# Minibinder substitutions against beta-D-galactosidase Rv1717

Target, beta-D-galactosidase Rv1717 from Actinomycetes: MKLTRASQAPRYVAPAHHEVSTMRLQGREAGRTERFWVGLSVYRPGGTAEPAPTREETVYVVLDGELVVTVDGAETVLGWLDSVHLAKGELRSIHNRTDRQALLLVTVAHPVAEVA

Starting binder: MAEYRRLLRRYAREIARAARRGDERRARALFRYIRRRLLKSSEQGRAIVDVAYRALERLLRAGEYRAARIFDEAYDLYDQ

Folding the sequences together gives this model.
């Protein structure tokens, strides 16, 4: 078992994000994990992630507030505990269109060698 | 889609050349251009990811670890 306290979670830079604070909860800067890393993104009012392809399989869960996730031009509004799955390579953007902060839990697979 | 993938491979070679020179700013600028100008669908996103991973793999197999790090960090602009 390896514990990361949220108050001590390492912050990281997520370029192409605007008015968003990002931290690793598990994996990468927060220590080694085998299959995936987990992060927390705090979207200030009006905060955005620019359109970009997911590098690996990704799950988003909204823990608080509301976020709009756009995939291939189709918008989906996520509220409390709503979640979306994105396959590797999906073109997504994220936008907090509210006047309140939103919290996004991010889980991203590690790259793996192809196994039959 | 073949023409699109050929264009992406051309960009990936240019980014790899910048990475070999240690030119982190140029590598980031080229990936930003791809993202903002050449990416309009998930089909294209999958192509970008495929081409980028193959280019990174080639750098690693060649033992060019500094260039591979620069390439990967420039590409990691999308990592969230």
């Amino acid at each position: 078992m390896k514990l990361t306290r949220a108050s001590q979670a390492p912050r990281y830079v997520a370029p192409a994000h605007h008015e968003v604070s990002t931290m690793r909860l598990q994996g990468r800067e927060a220590g080694r994990t085998e299959r995936f890393w987990v992060g927390l993104s705090v979207y200030r009012p009006g905060g955005t992630a620019e359109p970009a392809p997911t590098r690996e399989e990704t799950v988003y869960v909204v823990l608080d507030g509301e976020l709009v996730v756009t995939v291939d031009g189709a918008e989906t509004v996520l509220g409390w505990l709503d979640s979306v799955h994105l396959a590797k390579g999906e073109l997504r953007s994220i936008h907090n269109r509210t006047d309140r902060q939103a919290l996004l839990l991010v889980t991203v697979a590690h790259p793996v060698a192809e196994v039959a | 889609m073949a023409e699109y993938r050929r264009l992406l491979r051309r960009y990936a070679r240019e980014i790899a050349r910048a990475a070999r020179r240690g030119d982190e700013r140029r590598a980031r600028a080229l990936f930003r251009y791809i993202r903002r100008r050449l990416l309009k669908s998930s089909e294209q996103g999958r192509a970008i990811v495929d081409v980028a991973y193959r280019a990174l793999e080639r750098l690693l197999r060649a033992g060019e670890y500094r260039a591979a790090r620069i390439f990967d960090e420039a590409y990691d602009l999308y990592d969230q």

Every structure and binding outcome described here is a computational prediction, not a measurement.

## L39I+I48F

The binder bearing L39I+I48F is predicted to engage the target far more tightly than the starting design does, and it becomes the baseline. In the binder loop before helix 3, L39 rests against target strand residues A52, P53 and L91, while I39 keeps only the last two. Position 48, in helix 3, just grazes target P53 with either side chain.

Elsewhere, binder D72 gains a backbone hydrogen bond to target R55, and binder R35 and V49 lose their packing against target P51 and P53, respectively. Isoleucine may fit the hydrophobic patch better, but this design cannot separate the two substitutions.

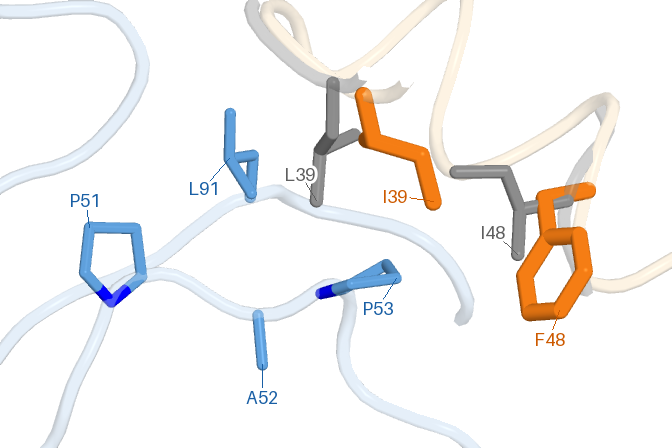
L39I+I48F beside target P51, A52, P53 and L91, with old side chains in gray, new ones in orange and target residues in blue. Throughout, dashed lines are the polar contacts of just the one model drawn; the text follows the consensus of the predictions, so the two can differ.

## R35Y

The predicted interface with R35Y is worse than that of the baseline, so R35 stays. This helix 2 arginine forms a salt bridge with target E50 and lies against target A52. Tyrosine keeps the A52 contact and adds target P53, but has no charge to pair with the glutamate. The extra packing apparently does not repay the lost salt bridge.

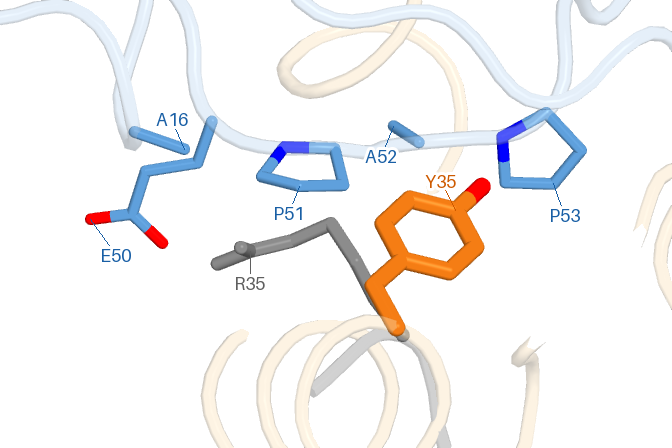
R35Y with target A16, E50, P51, A52 and P53.

## D72Q

D72Q is expected to make the binder far looser than the baseline and is dropped. Binder D72, in helix 4, holds target loop residue R55 through a salt bridge and a backbone hydrogen bond. The glutamine variant cannot be placed reliably on the target, so its contacts are unknown. Losing the negative charge opposite the arginine is a plausible cause.

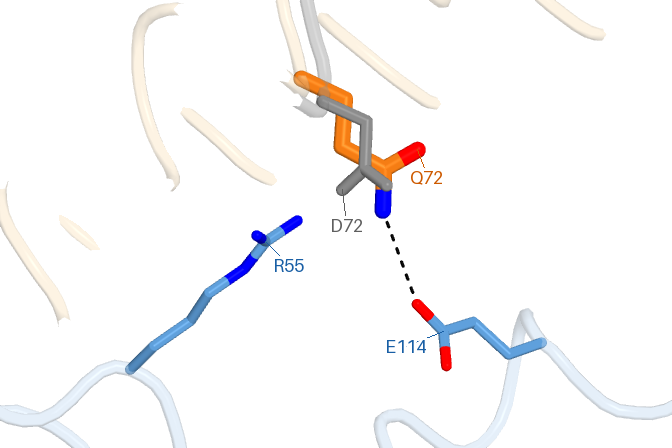
Binder substitution D72Q with target R55 and E114.

## G45V

The binder bearing G45V is predicted to hold the target far less tightly than the baseline does, and glycine is retained. G45 sits in helix 3, in slight contact with target P53 and G89. With valine, no dependable binding arrangement emerges. Glycine probably lets the helix approach the target strands more closely than a larger residue would allow.

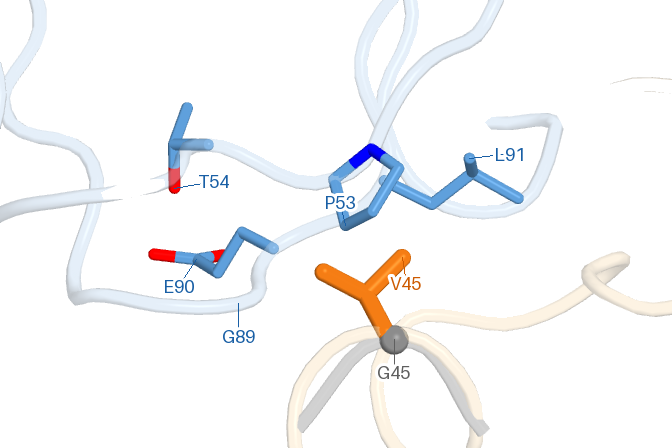
G45V laid onto the earlier design's pose, with target P53, T54, G89, E90 and L91.

## L77Y

With L77Y, the computed interface is about equal to that of the baseline, which keeps L77. Both leucine and tyrosine at this helix 4 position lie against target loop residue P15. Elsewhere, binder R35 loses its packing with target A52, and binder I39 with target L91. Either side chain seems to offer the proline enough nonpolar surface.

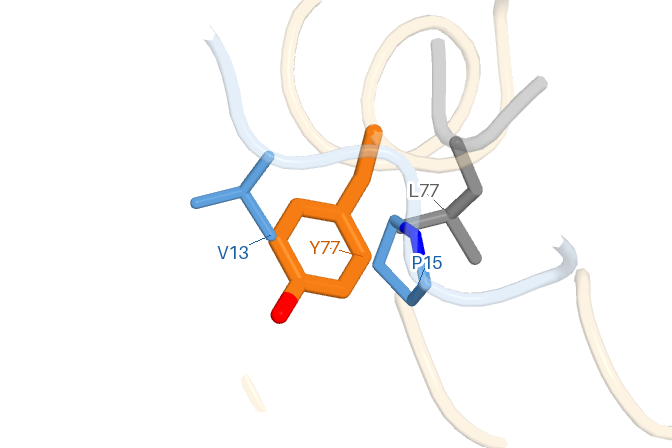
L77Y next to target V13 and P15.

## Y78R

Y78R gives a looser predicted binder than the baseline and is not kept. Y78, in helix 4, only brushes target A16. Arginine instead makes glancing contacts with target Y12, A14, P15 and H17. Such light contacts do not explain the decline, although a charge with no acidic partner may suit this site less well than an aromatic ring.

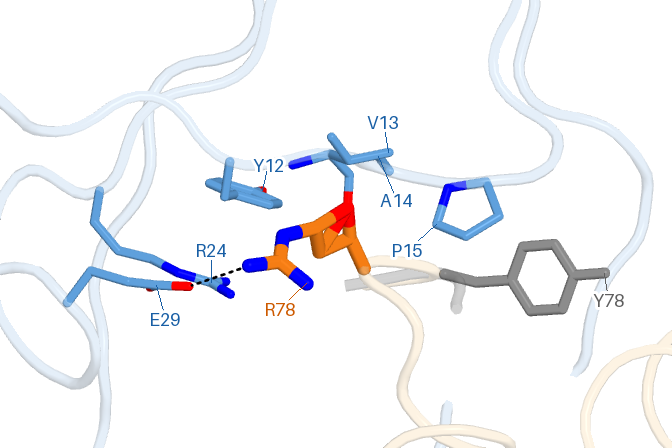
Y78R with the old binder laid onto the new pose, showing target Y12, V13, A14, P15, R24 and E29.

## R46E

The binder bearing R46E is modelled as engaging the target less tightly than the baseline does, so R46 remains. This helix 3 residue makes a backbone-to-backbone hydrogen bond with target G89 and also packs against it. Glutamate preserves the bond but loses the packing. Its negative charge may also be unwelcome near target E90.

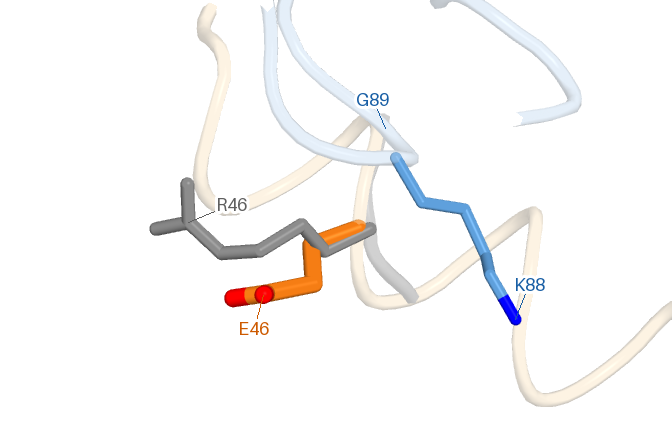
R46E beside target K88 and G89.

## V49Q

The predicted interface for V49Q is far worse than that of the baseline, and the substitution is set aside. V49, in helix 3, packs against target K88, whereas the glutamine variant has no trustworthy position on the target. A compact hydrophobic residue suits the aliphatic part of a lysine, and a longer, polar amide may be hard to bury there.

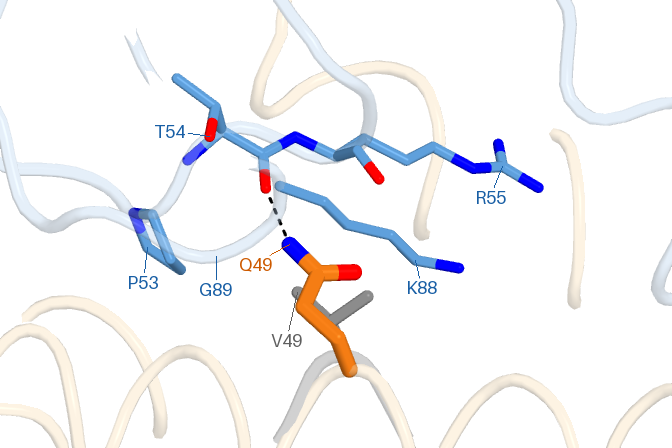
V49Q with target P53, T54, R55, K88 and G89.

## D79K

D79K is predicted to make the binder far looser than the baseline and is not carried forward. D79, in the binder's C-terminal loop, has no persistent target contact, while lysine packs against target T54 and R55. That contact brings a positive charge close to the arginine, and repulsion may outweigh the added packing.

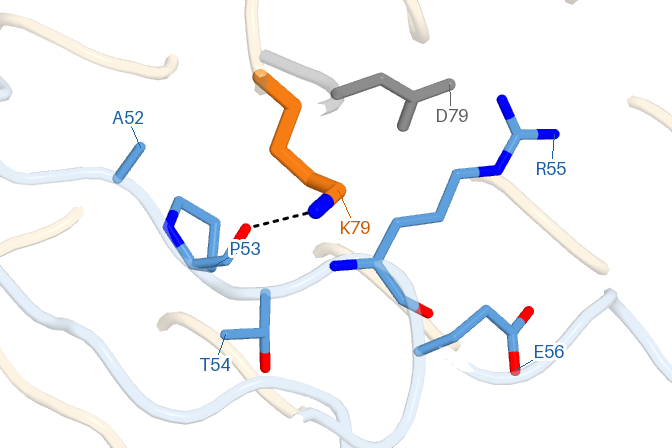
D79K with the old binder laid onto the new pose, showing target A52, P53, T54, R55 and E56.

## S42L+Y78D

The binder bearing S42L+Y78D is expected to engage the target far less tightly than the baseline does, and neither substitution is kept. Binder S42, in helix 3, makes backbone and side-chain hydrogen bonds to target D72, bonds to the backbone of target L91 and packs against target E90. Binder Y78 only skims target A16.

The variant yields no reliable model of the complex. Leucine lacks the hydroxyl needed for serine's side-chain bonds, while aspartate replaces an aromatic ring with a charge. Either or both could be responsible.

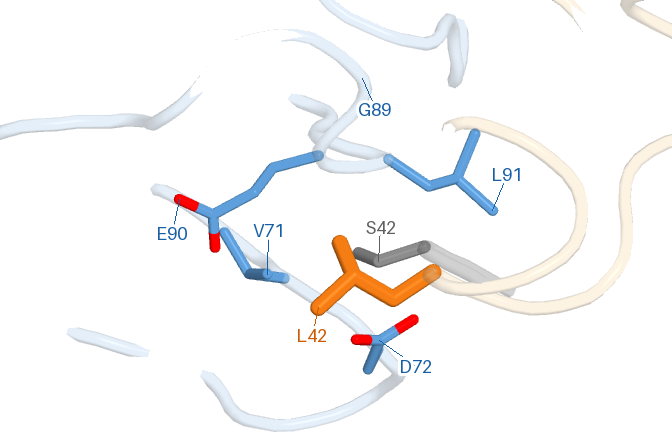
S42L laid onto the earlier design's pose, with target V71, D72, G89, E90 and L91.

## D79S

The computed interface for D79S is better than that of the baseline, and this design becomes the new baseline. Where aspartate has no lasting contact, serine settles against target R55, although binder D72 loses its backbone hydrogen bond to that residue. Lysine also reaches R55 yet fares far worse, which suggests that the site prefers a small, uncharged side chain.

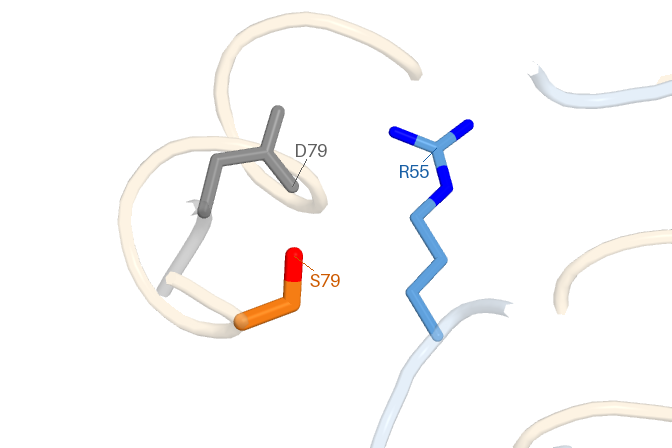
D79S and target R55, with the old binder laid onto the new pose.

## L60R

L60R is predicted to make the binder tighter than the baseline and is carried forward alongside L39I, I48F and D79S. Neither leucine nor arginine at this helix 3 position contacts the target consistently, so the contacts do not explain the gain. An indirect effect on the binder's fold or surface charge is possible.

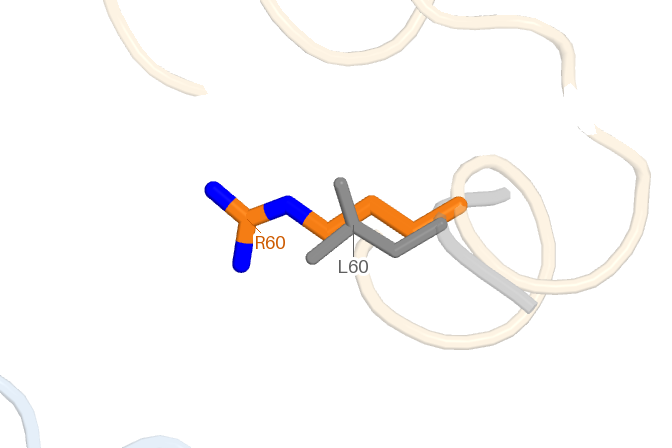
L60R, with no target residue close enough to be drawn.

## G45Q

The binder bearing G45Q is predicted to engage the target far less tightly than the baseline does, so G45 stays. Glycine still lightly touches target P53 and G89, and the glutamine variant cannot be positioned with any certainty. Hydrophobic valine and polar glutamine both fare badly here, pointing to a lack of room more than to polarity.

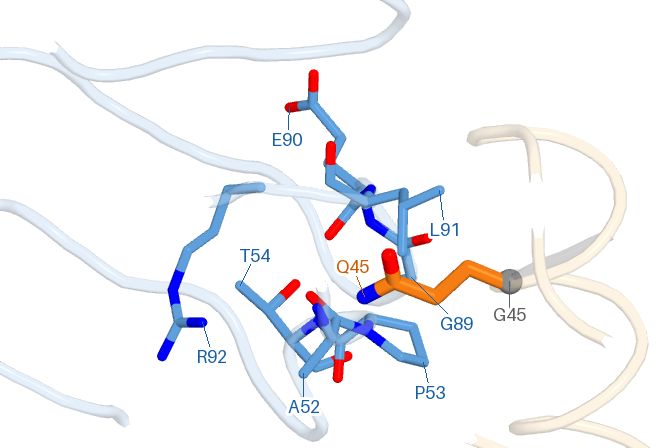
G45Q laid onto the earlier design's pose, with target A52 to T54 and G89 to R92.

## E57D

With E57D, the modelled interface is about level with that of the baseline, which is unchanged. Neither acid at this helix 3 position has a stable partner on the target. Shortening the side chain by one methylene while keeping its charge presumably changes little at the interface.

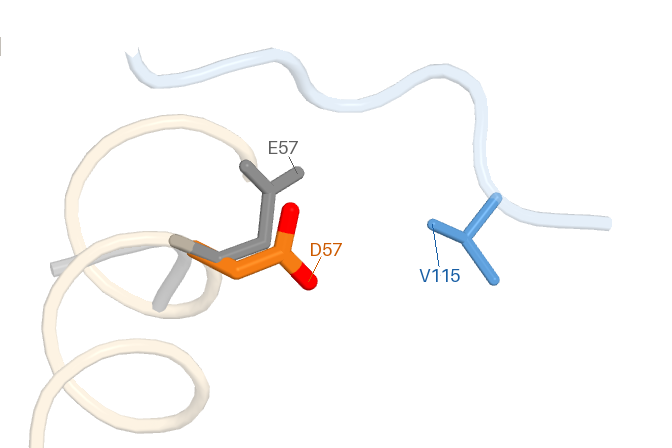
E57D with target V115.

## F48Q+L77Y

F48Q+L77Y leaves predicted binding about as tight as the baseline's, and the pair is not adopted. Q48 gives up the faint contact that F48 has with target P53, while Y77 keeps target P15 and adds target V13. Binder Q80 gains a backbone hydrogen bond to target H17, and binder R36 loses its salt bridge with target E50.

Since L77Y alone is about neutral on an earlier baseline, the ring at position 48 may contribute little, though offsetting effects cannot be excluded.

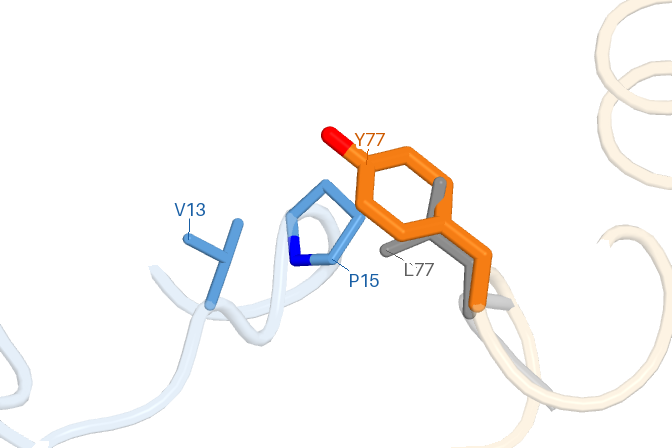
The L77Y substitution of this pair, with target V13 and P15.

## L77A

The binder bearing L77A is expected to hold the target less tightly than the baseline does, and leucine is retained. Alanine still meets target P15, so the contact partner is the same. Because leucine and tyrosine perform alike, the likely explanation is that a lone methyl group covers too little of the proline ring.

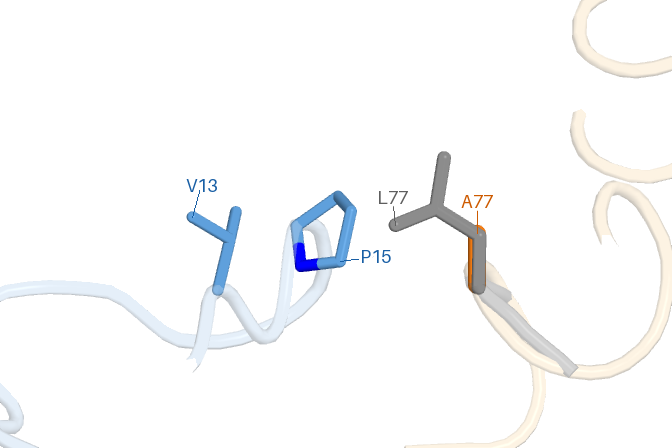
L77A beside target V13 and P15.

## E57K

The predicted interface for E57K roughly matches that of the baseline, so E57 stays. Lysine, like glutamate, makes no sustained contact with the target. With both shortening and charge reversal tolerated, this position appears to matter little to recognition.

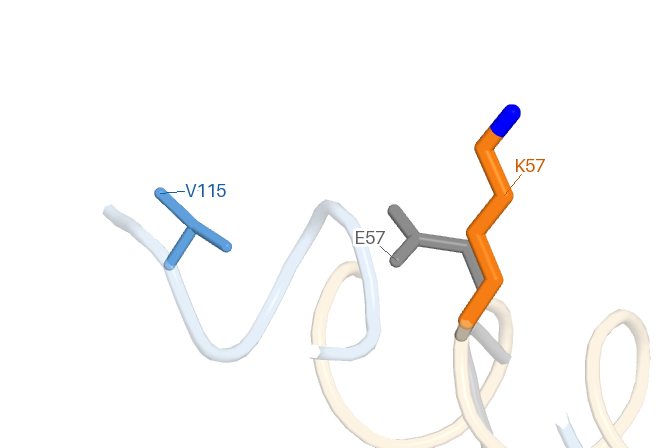
E57K with target V115.

## L39I+I48F+L60R+D79S

The best design of the series combines L39I+I48F+L60R+D79S. It is predicted to bind far better than the starting design, and its interface is modelled with confidence.

Final binder: MAEYRRLLRRYAREIARAARRGDERRARALFRYIRRRLIKSSEQGRAFVDVAYRALERLRRAGEYRAARIFDEAYDLYSQ

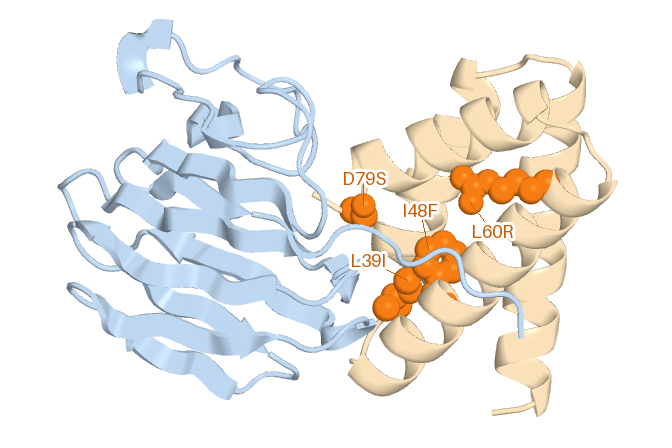
The whole final complex, with the target in pale blue, the binder in pale orange and side chains that differ from the start as orange spheres.

## What the predictions favor against Rv1717

Along the target strands, the predictions favor a close fit by binder helix 3: glycine at 45 near target P53 and G89, compact hydrophobic valine at 49 against target K88, and arginine over glutamate at 46. Binder S42 hydrogen-bonds to target D72 and L91, and binder I39 covers target P53 and L91, though neither position is tested alone.

Around the target loops, they favor complementary charge. Binder R35 and R36 pair with target E50, binder D72 and D76 pair with target R55, and D76 also reaches target R28. Binder Y53 and Y75, neither of them varied, pack against target R55 too, as does a small neutral residue at 79. Target P15 is best met by a sizeable side chain at 77, such as leucine or tyrosine, with tyrosine kept at 78. Arginine at 60 is favored for reasons the contacts do not reveal, while position 57 accepts either charge.

The changes to avoid in the binder, by these predictions, are added bulk at 45, a longer polar residue at 49, loss of charge at 35 or 72, an acid at 46, truncation to alanine at 77, and a positive charge at 78 or 79.